# Designing a minibinder against ribonuclease VapC

A protein surface that mixes charged and nonpolar groups poses a double problem: a partner must cover the nonpolar atoms while compensating any polar group it deprives of water. The site on ribonuclease VapC was such a surface, largely helical, with arginines and glutamates set among hydrophobic side chains. All structures and binding outcomes described here were computed rather than measured.

Target sequence: MLRHMLATNLCIRVLRDRPPGLRSRFNAEAETLCISTITLTELLHGAAKSGRPAENRREVEGFASRLAVLPFDEAAAAHAGEITAVLERQGRIIGPYDLLIAGHARSRGLVVITGNLGEFRRVDGLRAEDWLGEG

Starting binder, 66 residues: QEFSPREKELLKRFNRIKEEAKRNGKSPEERVEALRREADRLLEENSSPEAQRSIRRAFREATRFD

Backbone model:
């Protein structure tokens, strides 16, 4: 059963194994982990614009093969649209890709794992956790 | 939970492919790519949700980060 959706910045930290031991935790939890295709888009974009596009793309594809990748669907879109409207009215909008990821995770009842807890906690009805332990 | 007998057989199959790729000088990412090709073939051949779950579970175990 899926429990956690990794936000993009957490995925980057796993790829770098920073802090050390993060990959071990990923391995232990892999059956319950997923990413949105929104995160996959961001990772592939980073690879495409990097100094080593082919190598970095293979690394992203290898990472994505290790967990569930969930298509951003109509239910995710409905949640993301609501979140965006609410945060805009509050003057507390977060990054556009993070809004989509938040909507996706909330639509599936998943906990977001992120290195930027403060932004995701602005989203009502969404649980978020910080695996990095940096405070 | 613990791996079923079927999942153990799948894992043995993936591990054989991984070791062959390693002997042939393939990088860690190239080994994962080889395993993914086999997993995709198995997923296409096996449509039941239970079979697909077993294939994905064995694949994830075989591709754990070092």
């Amino acid at each position: 059963m899926l429990r956690h959706m990794l936000a993009t910045n957490l995925c980057i930290r796993v790829l770098r194994d920073r802090p050390p031991g993060l990959r071990s935790r990923f391995n232990a939890e892999a059956e319950t982990l997923c990413i949105s295709t929104i995160t996959l888009t961001e990772l592939l974009h980073g690879a495409a614009k990097s100094g080593r596009p082919a190598e970095n793309r293979r690394e992203v594809e290898g990472f994505a093969s290790r967990l569930a990748v969930l298509p951003f669907d109509e239910a995710a879109a409905a949640h993301a649209g609501e979140i965006t409207a609410v945060l805009e009215r509050q003057g507390r909008i977060i990054g556009p890709y993070d809004l989509l990821i938040a909507g996706h995770a909330r639509s599936r009842g998943l906990v977001v794992i992120t290195g930027n807890l403060g932004e995701f906690r602005r989203v009502d009805g969404l649980r978020a956790e910080d695996w990095l332990g940096e405070g | 939970q613990e791996f079923s007998p079927r999942e153990k057989e799948l894992l043995k199959r993936f591990n054989r492919i991984k070791e062959e790729a390693k002997r042939n000088g393939k990088s860690p990412e190239e080994r994962v790519e080889a395993l993914r090709r086999e997993a995709d073939r198995l997923l296409e051949e096996n449509s039941s949700p239970e079979a697909q779950r077993s294939i994905r579970r064995a694949f994830r175990e075989a591709t754990r980060f070092d």

## Candidate 1: asparagine in place of Phe65

The modeled complex suggested that asparagine in place of the binder's Phe65 loosened binding relative to the starting design, the current lead. In the binder's C-terminal loop, Phe65 had rested against target Val14, Arg23, Phe26 and Arg66, with a backbone hydrogen bond to Asn27. The variant could not be placed reliably, perhaps because a small amide covered this patch poorly.

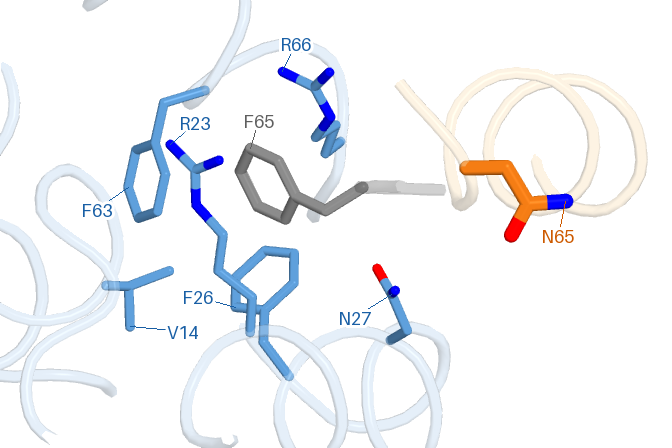
Asparagine (orange) in place of Phe65 (gray), overlaid on the lead's pose, with target residues including Val14, Phe26 and Arg66 in blue. These views use one predicted model apiece and draw its polar contacts as dashes; the discussion ignores those that don't recur across predictions.

## Candidate 2: glutamate in place of Arg13

The model suggested that glutamate in place of Arg13, in the binder's first helix, left affinity about where it was. Neither side chain made lasting contact with the target, which probably explained why the charge reversal mattered so little. Arg13 stayed.

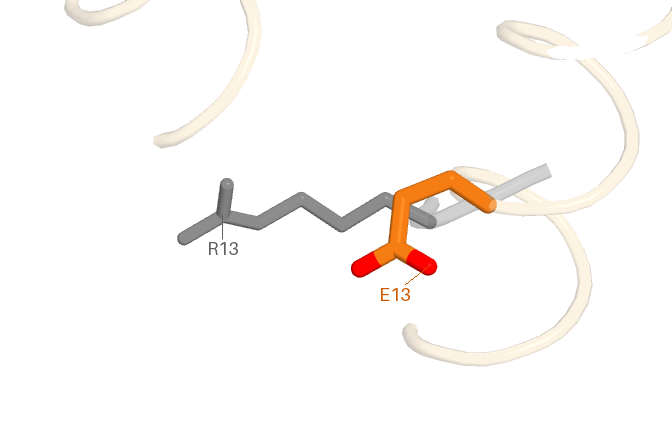
Glutamate in place of Arg13, with no target residue near enough to draw.

## Candidate 3: aspartate, lysine and glutamate in place of Glu33, Arg36 and Phe65

These three replacements likely made the design a looser binder than the current lead. In the binder's second helix, Glu33 had grazed target Arg58, and Arg36 had hydrogen-bonded to target Ser65. No dependable binding arrangement emerged. Putting a charge where the Phe65 ring had sat was a plausible cause, but its effect was not isolated.

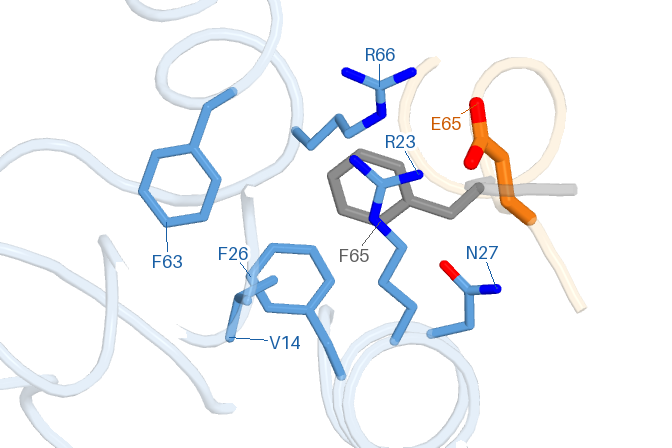
Glutamate in place of Phe65, overlaid on the lead's pose near target Arg23, Phe26 and Arg66.

## Candidate 4: proline in place of Phe65

With proline in place of the binder's Phe65, the predicted complex weakened, and its geometry became uncertain. Proline restricts the backbone and lacks an amide hydrogen, so it may have disturbed the bond to target Asn27 while also giving up the aromatic packing.

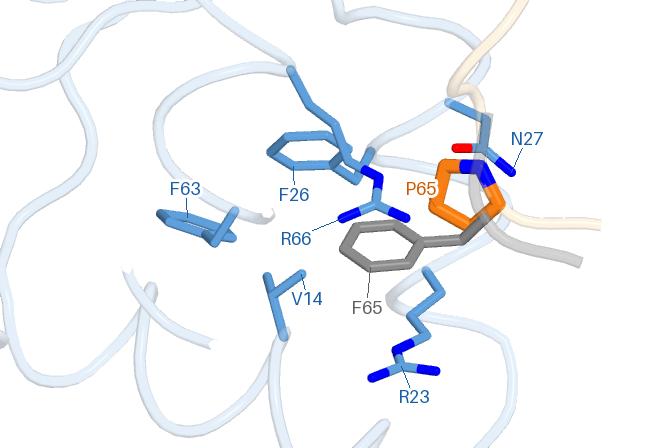
Proline in place of Phe65, overlaid on the lead's pose near target Phe26 and Asn27.

## Candidate 5: serine, leucine and glycine in place of Arg36, Arg60 and Phe65

In predicted binding, this combination was inferior to the current lead. Arg60, in the binder's third helix, had lain against target Ala30, Glu31 and Arg66. The variant found no convincing position. Three contacting side chains had changed at once, so the loss could not be assigned to any one.

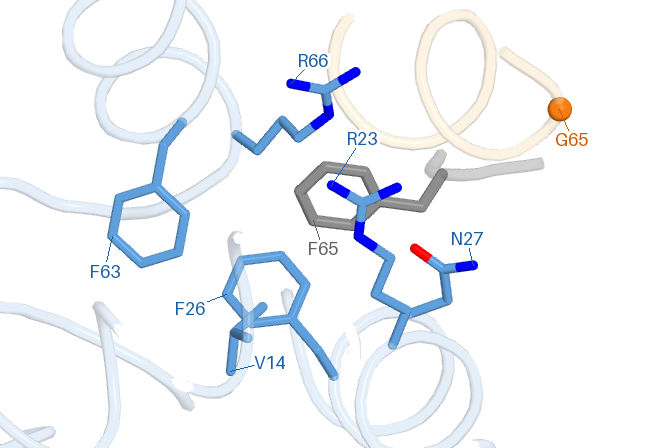
Glycine in place of Phe65, overlaid on the lead's pose near target Val14, Phe26 and Arg66.

## Candidate 6: leucine, tyrosine and leucine in place of Arg36, Phe59 and Phe65

Modeling suggested that these replacements loosened binding. The binder's Arg36 and its third-helix Phe59 had both met target Ser65, and the variant's contacts could not be established. Leucine at 65 kept a hydrophobic side chain without a flat ring, though the accompanying changes obscured whether that mattered.

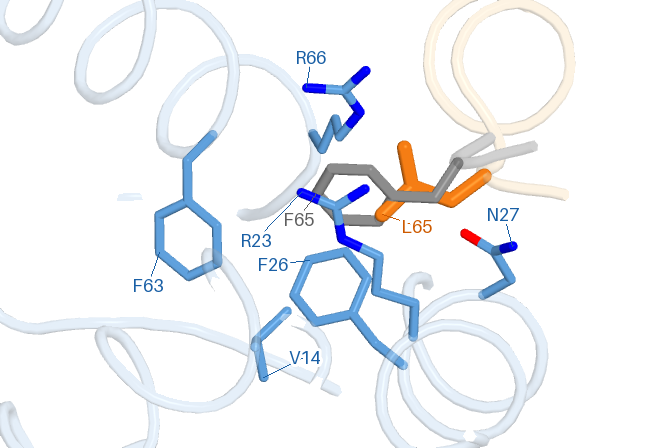
Leucine in place of Phe65, overlaid on the lead's pose near target Val14, Arg23 and Phe26.

## Candidate 7: isoleucine in place of Arg60

The model suggested that isoleucine in place of the binder's Arg60 left affinity lower than before, with no trustworthy bound structure. A branched hydrocarbon may have fitted poorly beside target Ala30, Glu31 and Arg66, where arginine had offered both packing and a polar end. The starting design remained the current lead.

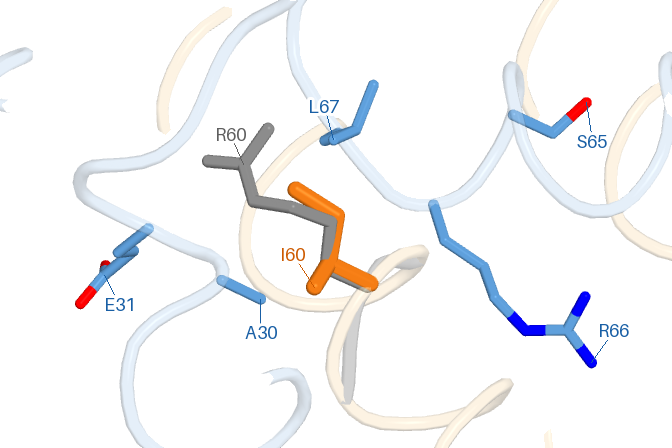
Isoleucine in place of Arg60, overlaid on the lead's pose near target Ala30, Glu31 and Arg66.

## Candidate 8: tyrosine in place of Phe65

Tyrosine in place of Phe65 was predicted to make the design a much tighter binder. The ring kept the same four packing partners, the backbone bond to target Asn27 survived, and a hydrogen bond to target Arg66 appeared. Elsewhere, binder Glu29 gained a salt bridge to Arg66 and lost its close like-charge approach to target Glu59.

The hydroxyl seemingly added a polar interaction at no cost in aromatic packing. This design became the current lead.

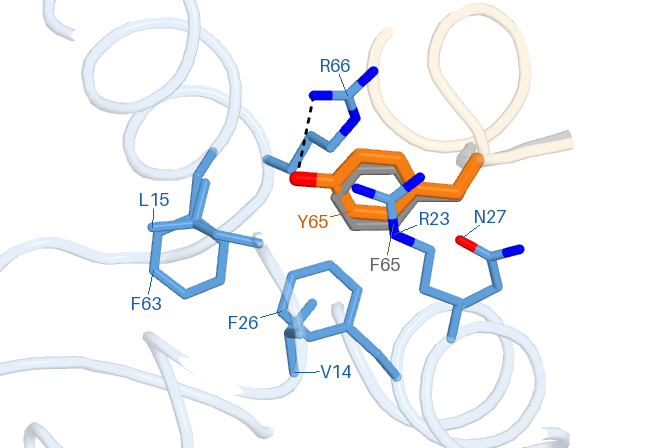
Tyrosine in place of Phe65, near target Val14, Arg23, Phe26, Asn27 and Arg66.

## Candidate 9: alanine in place of Arg53

With alanine in place of the binder's Arg53, the computed complex held about as well as before. This third-helix position had no persistent target contact with either residue, so shortening it apparently cost little. The replacement was not kept.

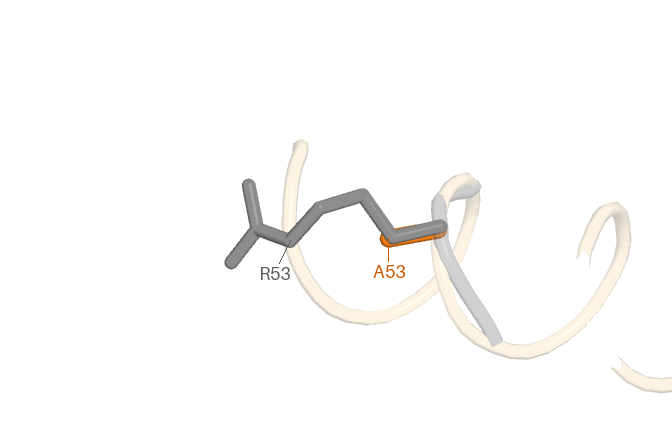
Alanine in place of Arg53, with no target residue within drawing range.

## Candidate 10: aspartate in place of Glu29

Aspartate in place of Glu29, in the second helix, made the binder superior to the current lead in predicted binding. Both residues lay against target Arg58 and Glu59, but the shorter one lost the salt bridge to Arg66 and brought its charge near Glu59. These contacts did not explain the gain. Asp29 was carried forward alongside Tyr65.

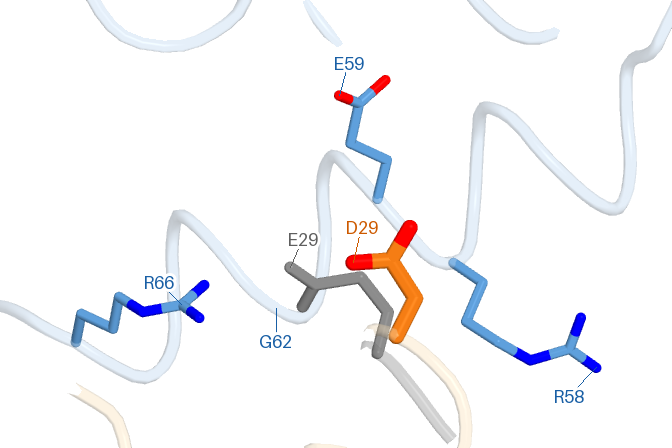
Aspartate in place of Glu29, near target Arg58, Glu59, Gly62 and Arg66.

## Candidate 11: alanine in place of Val32

The modeled complex suggested that alanine in place of the binder's Val32 loosened binding greatly. Valine had only brushed target Gly62, Ser65 and Arg66, whereas alanine sat against Arg66. Binder Asp29 exchanged its packing against target Arg58 and Glu59 for contact with Gly62 and a salt bridge to Arg66. Binder Glu33 lost its salt bridge to target Arg58 and met Glu61.

The smaller side chain may have let the second helix shift, pressing two acidic residues together. Val32 stayed.

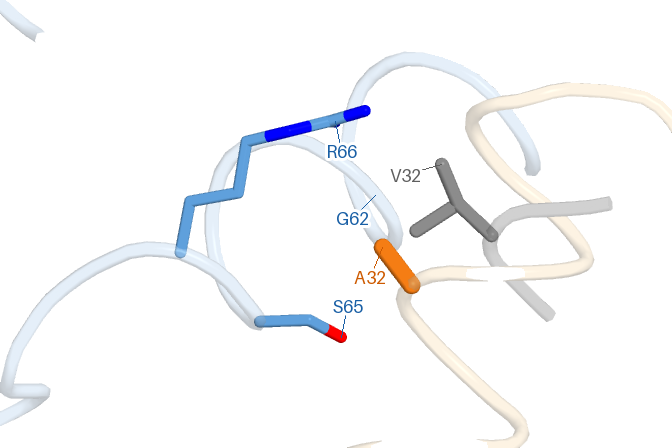
Alanine in place of Val32, near target Gly62, Ser65 and Arg66.

## Candidate 12: lysine in place of Arg64

The model suggested that lysine in place of Arg64, in the binder's terminal loop, left affinity essentially unchanged. Both long, positive side chains leaned on target Asn27 and seemed interchangeable. The current lead kept arginine.

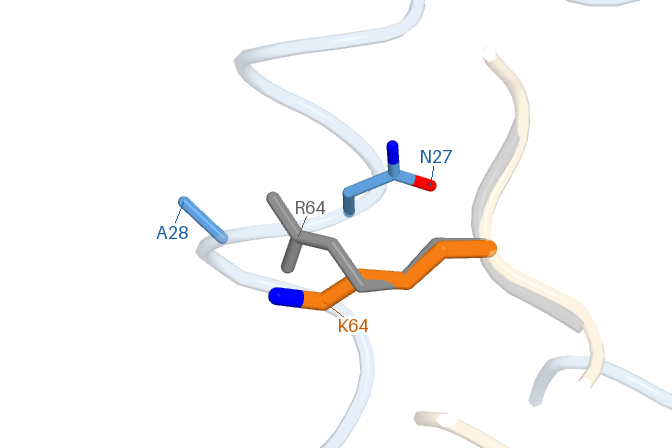
Lysine in place of Arg64, near target Asn27 and Ala28.

## Candidate 13: phenylalanine in place of Tyr65

Restoring phenylalanine in place of Tyr65 likely made the design a looser binder. The ring still met target Arg23, Phe26 and Arg66 and regained contact with Val14, but the hydrogen bond to Arg66 disappeared. The reversal supported a contribution from the hydroxyl, and Tyr65 stayed.

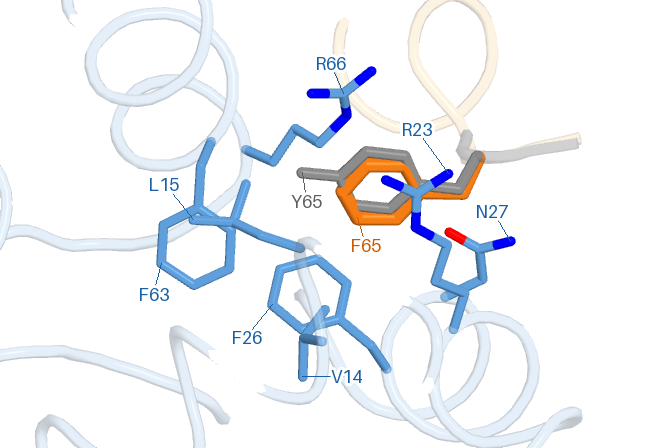
Phenylalanine in place of Tyr65, near target Val14, Arg23, Phe26 and Arg66.

## Candidate 14: alanine, valine and histidine in place of Val32, Glu33 and Arg60

Owing to these three replacements, the predicted complex strengthened. Binder Ala32 again met target Arg66. Val33 lay against target Glu61, giving up the Arg58 salt bridge but also removing a like-charge pairing. His60 preserved packing with target Ala30 and Glu31, trading a salt bridge to Glu31 for a hydrogen bond to the Arg66 backbone.

Elsewhere, binder Asp29 left target Arg58, reached Gly62 and formed a salt bridge with Arg66, while binder Arg36 hydrogen-bonded to the backbone of target Leu67. Binder Phe59 lost its contact with target Ser65, and Tyr65 its hydrogen bond to Arg66.

Since alanine alone had been harmful, a neutral residue facing Glu61 may have made it tolerable, although no single replacement could be credited. All three entered the current lead.

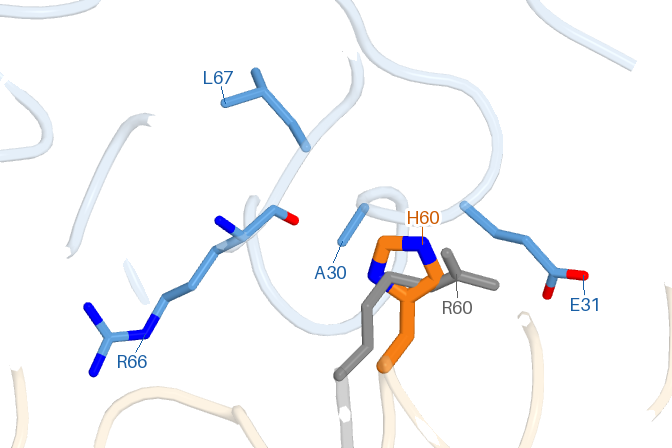
Histidine in place of Arg60, near target Ala30, Glu31, Arg66 and Leu67.

## Candidate 15: proline in place of Ser47

Proline in place of Ser47 left the binder on par with the current lead in expected binding. Neither residue at this loop position engaged the target steadily, and any stiffening brought no apparent benefit. Serine stayed.

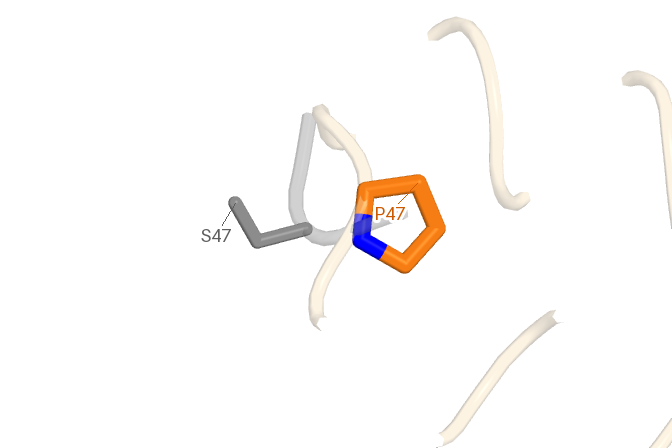
Proline in place of Ser47, with no target residue close enough to show.

## Candidate 16: serine in place of Tyr65

Modeling suggested that serine in place of the binder's Tyr65 loosened binding sharply. Tyrosine had nestled against target Arg23, Phe26, Phe63 and Arg66, and the variant had no reliable placement. A hydroxyl without the ring was apparently insufficient, and the replacement was discarded.

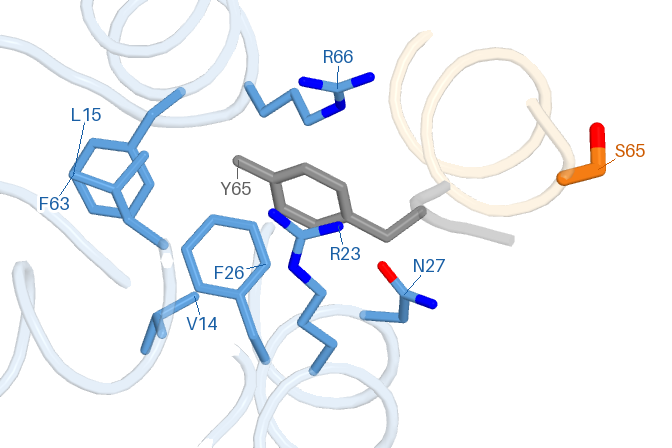
Serine in place of Tyr65, overlaid on the lead's pose near target Arg23, Phe26, Phe63 and Arg66.

## The final design and what this target wants

Candidate 14 was the best design overall, with predicted binding far better than at the start. It carried Asp29, Ala32, Val33, His60 and Tyr65.

Final sequence: QEFSPREKELLKRFNRIKEEAKRNGKSPDERAVALRREADRLLEENSSPEAQRSIRRAFHEATRYD

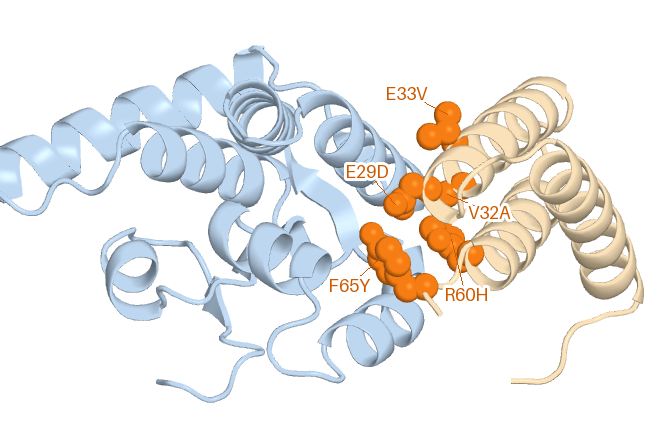
The final complex, with the target pale blue, the binder pale orange and the side chains that differ from the start as orange spheres.

Above all, the predictions favored an aromatic ring at binder position 65, tyrosine over phenylalanine, against target Arg23, Phe26 and Arg66. Every candidate without such a ring fared worse. At binder position 60, they favored a side chain able both to pack and to make polar bonds, such as arginine or histidine, over isoleucine.

Along the second helix, they favored aspartate over glutamate at 29, and alanine at 32 when accompanied by Val33 and His60. Target Arg66 was the hub of the final interface, meeting binder Asp29, Ala32, His60, Tyr65 and the backbone of Thr63. Binder Arg36 added a hydrogen bond but was never varied alone, position 64 accepted arginine or lysine, and replacements away from the interface mattered little.

The predicted liabilities were a nonaromatic residue at 65, a branched hydrocarbon at 60, and alanine at 32 while an acidic residue at 33 still faced target Glu61.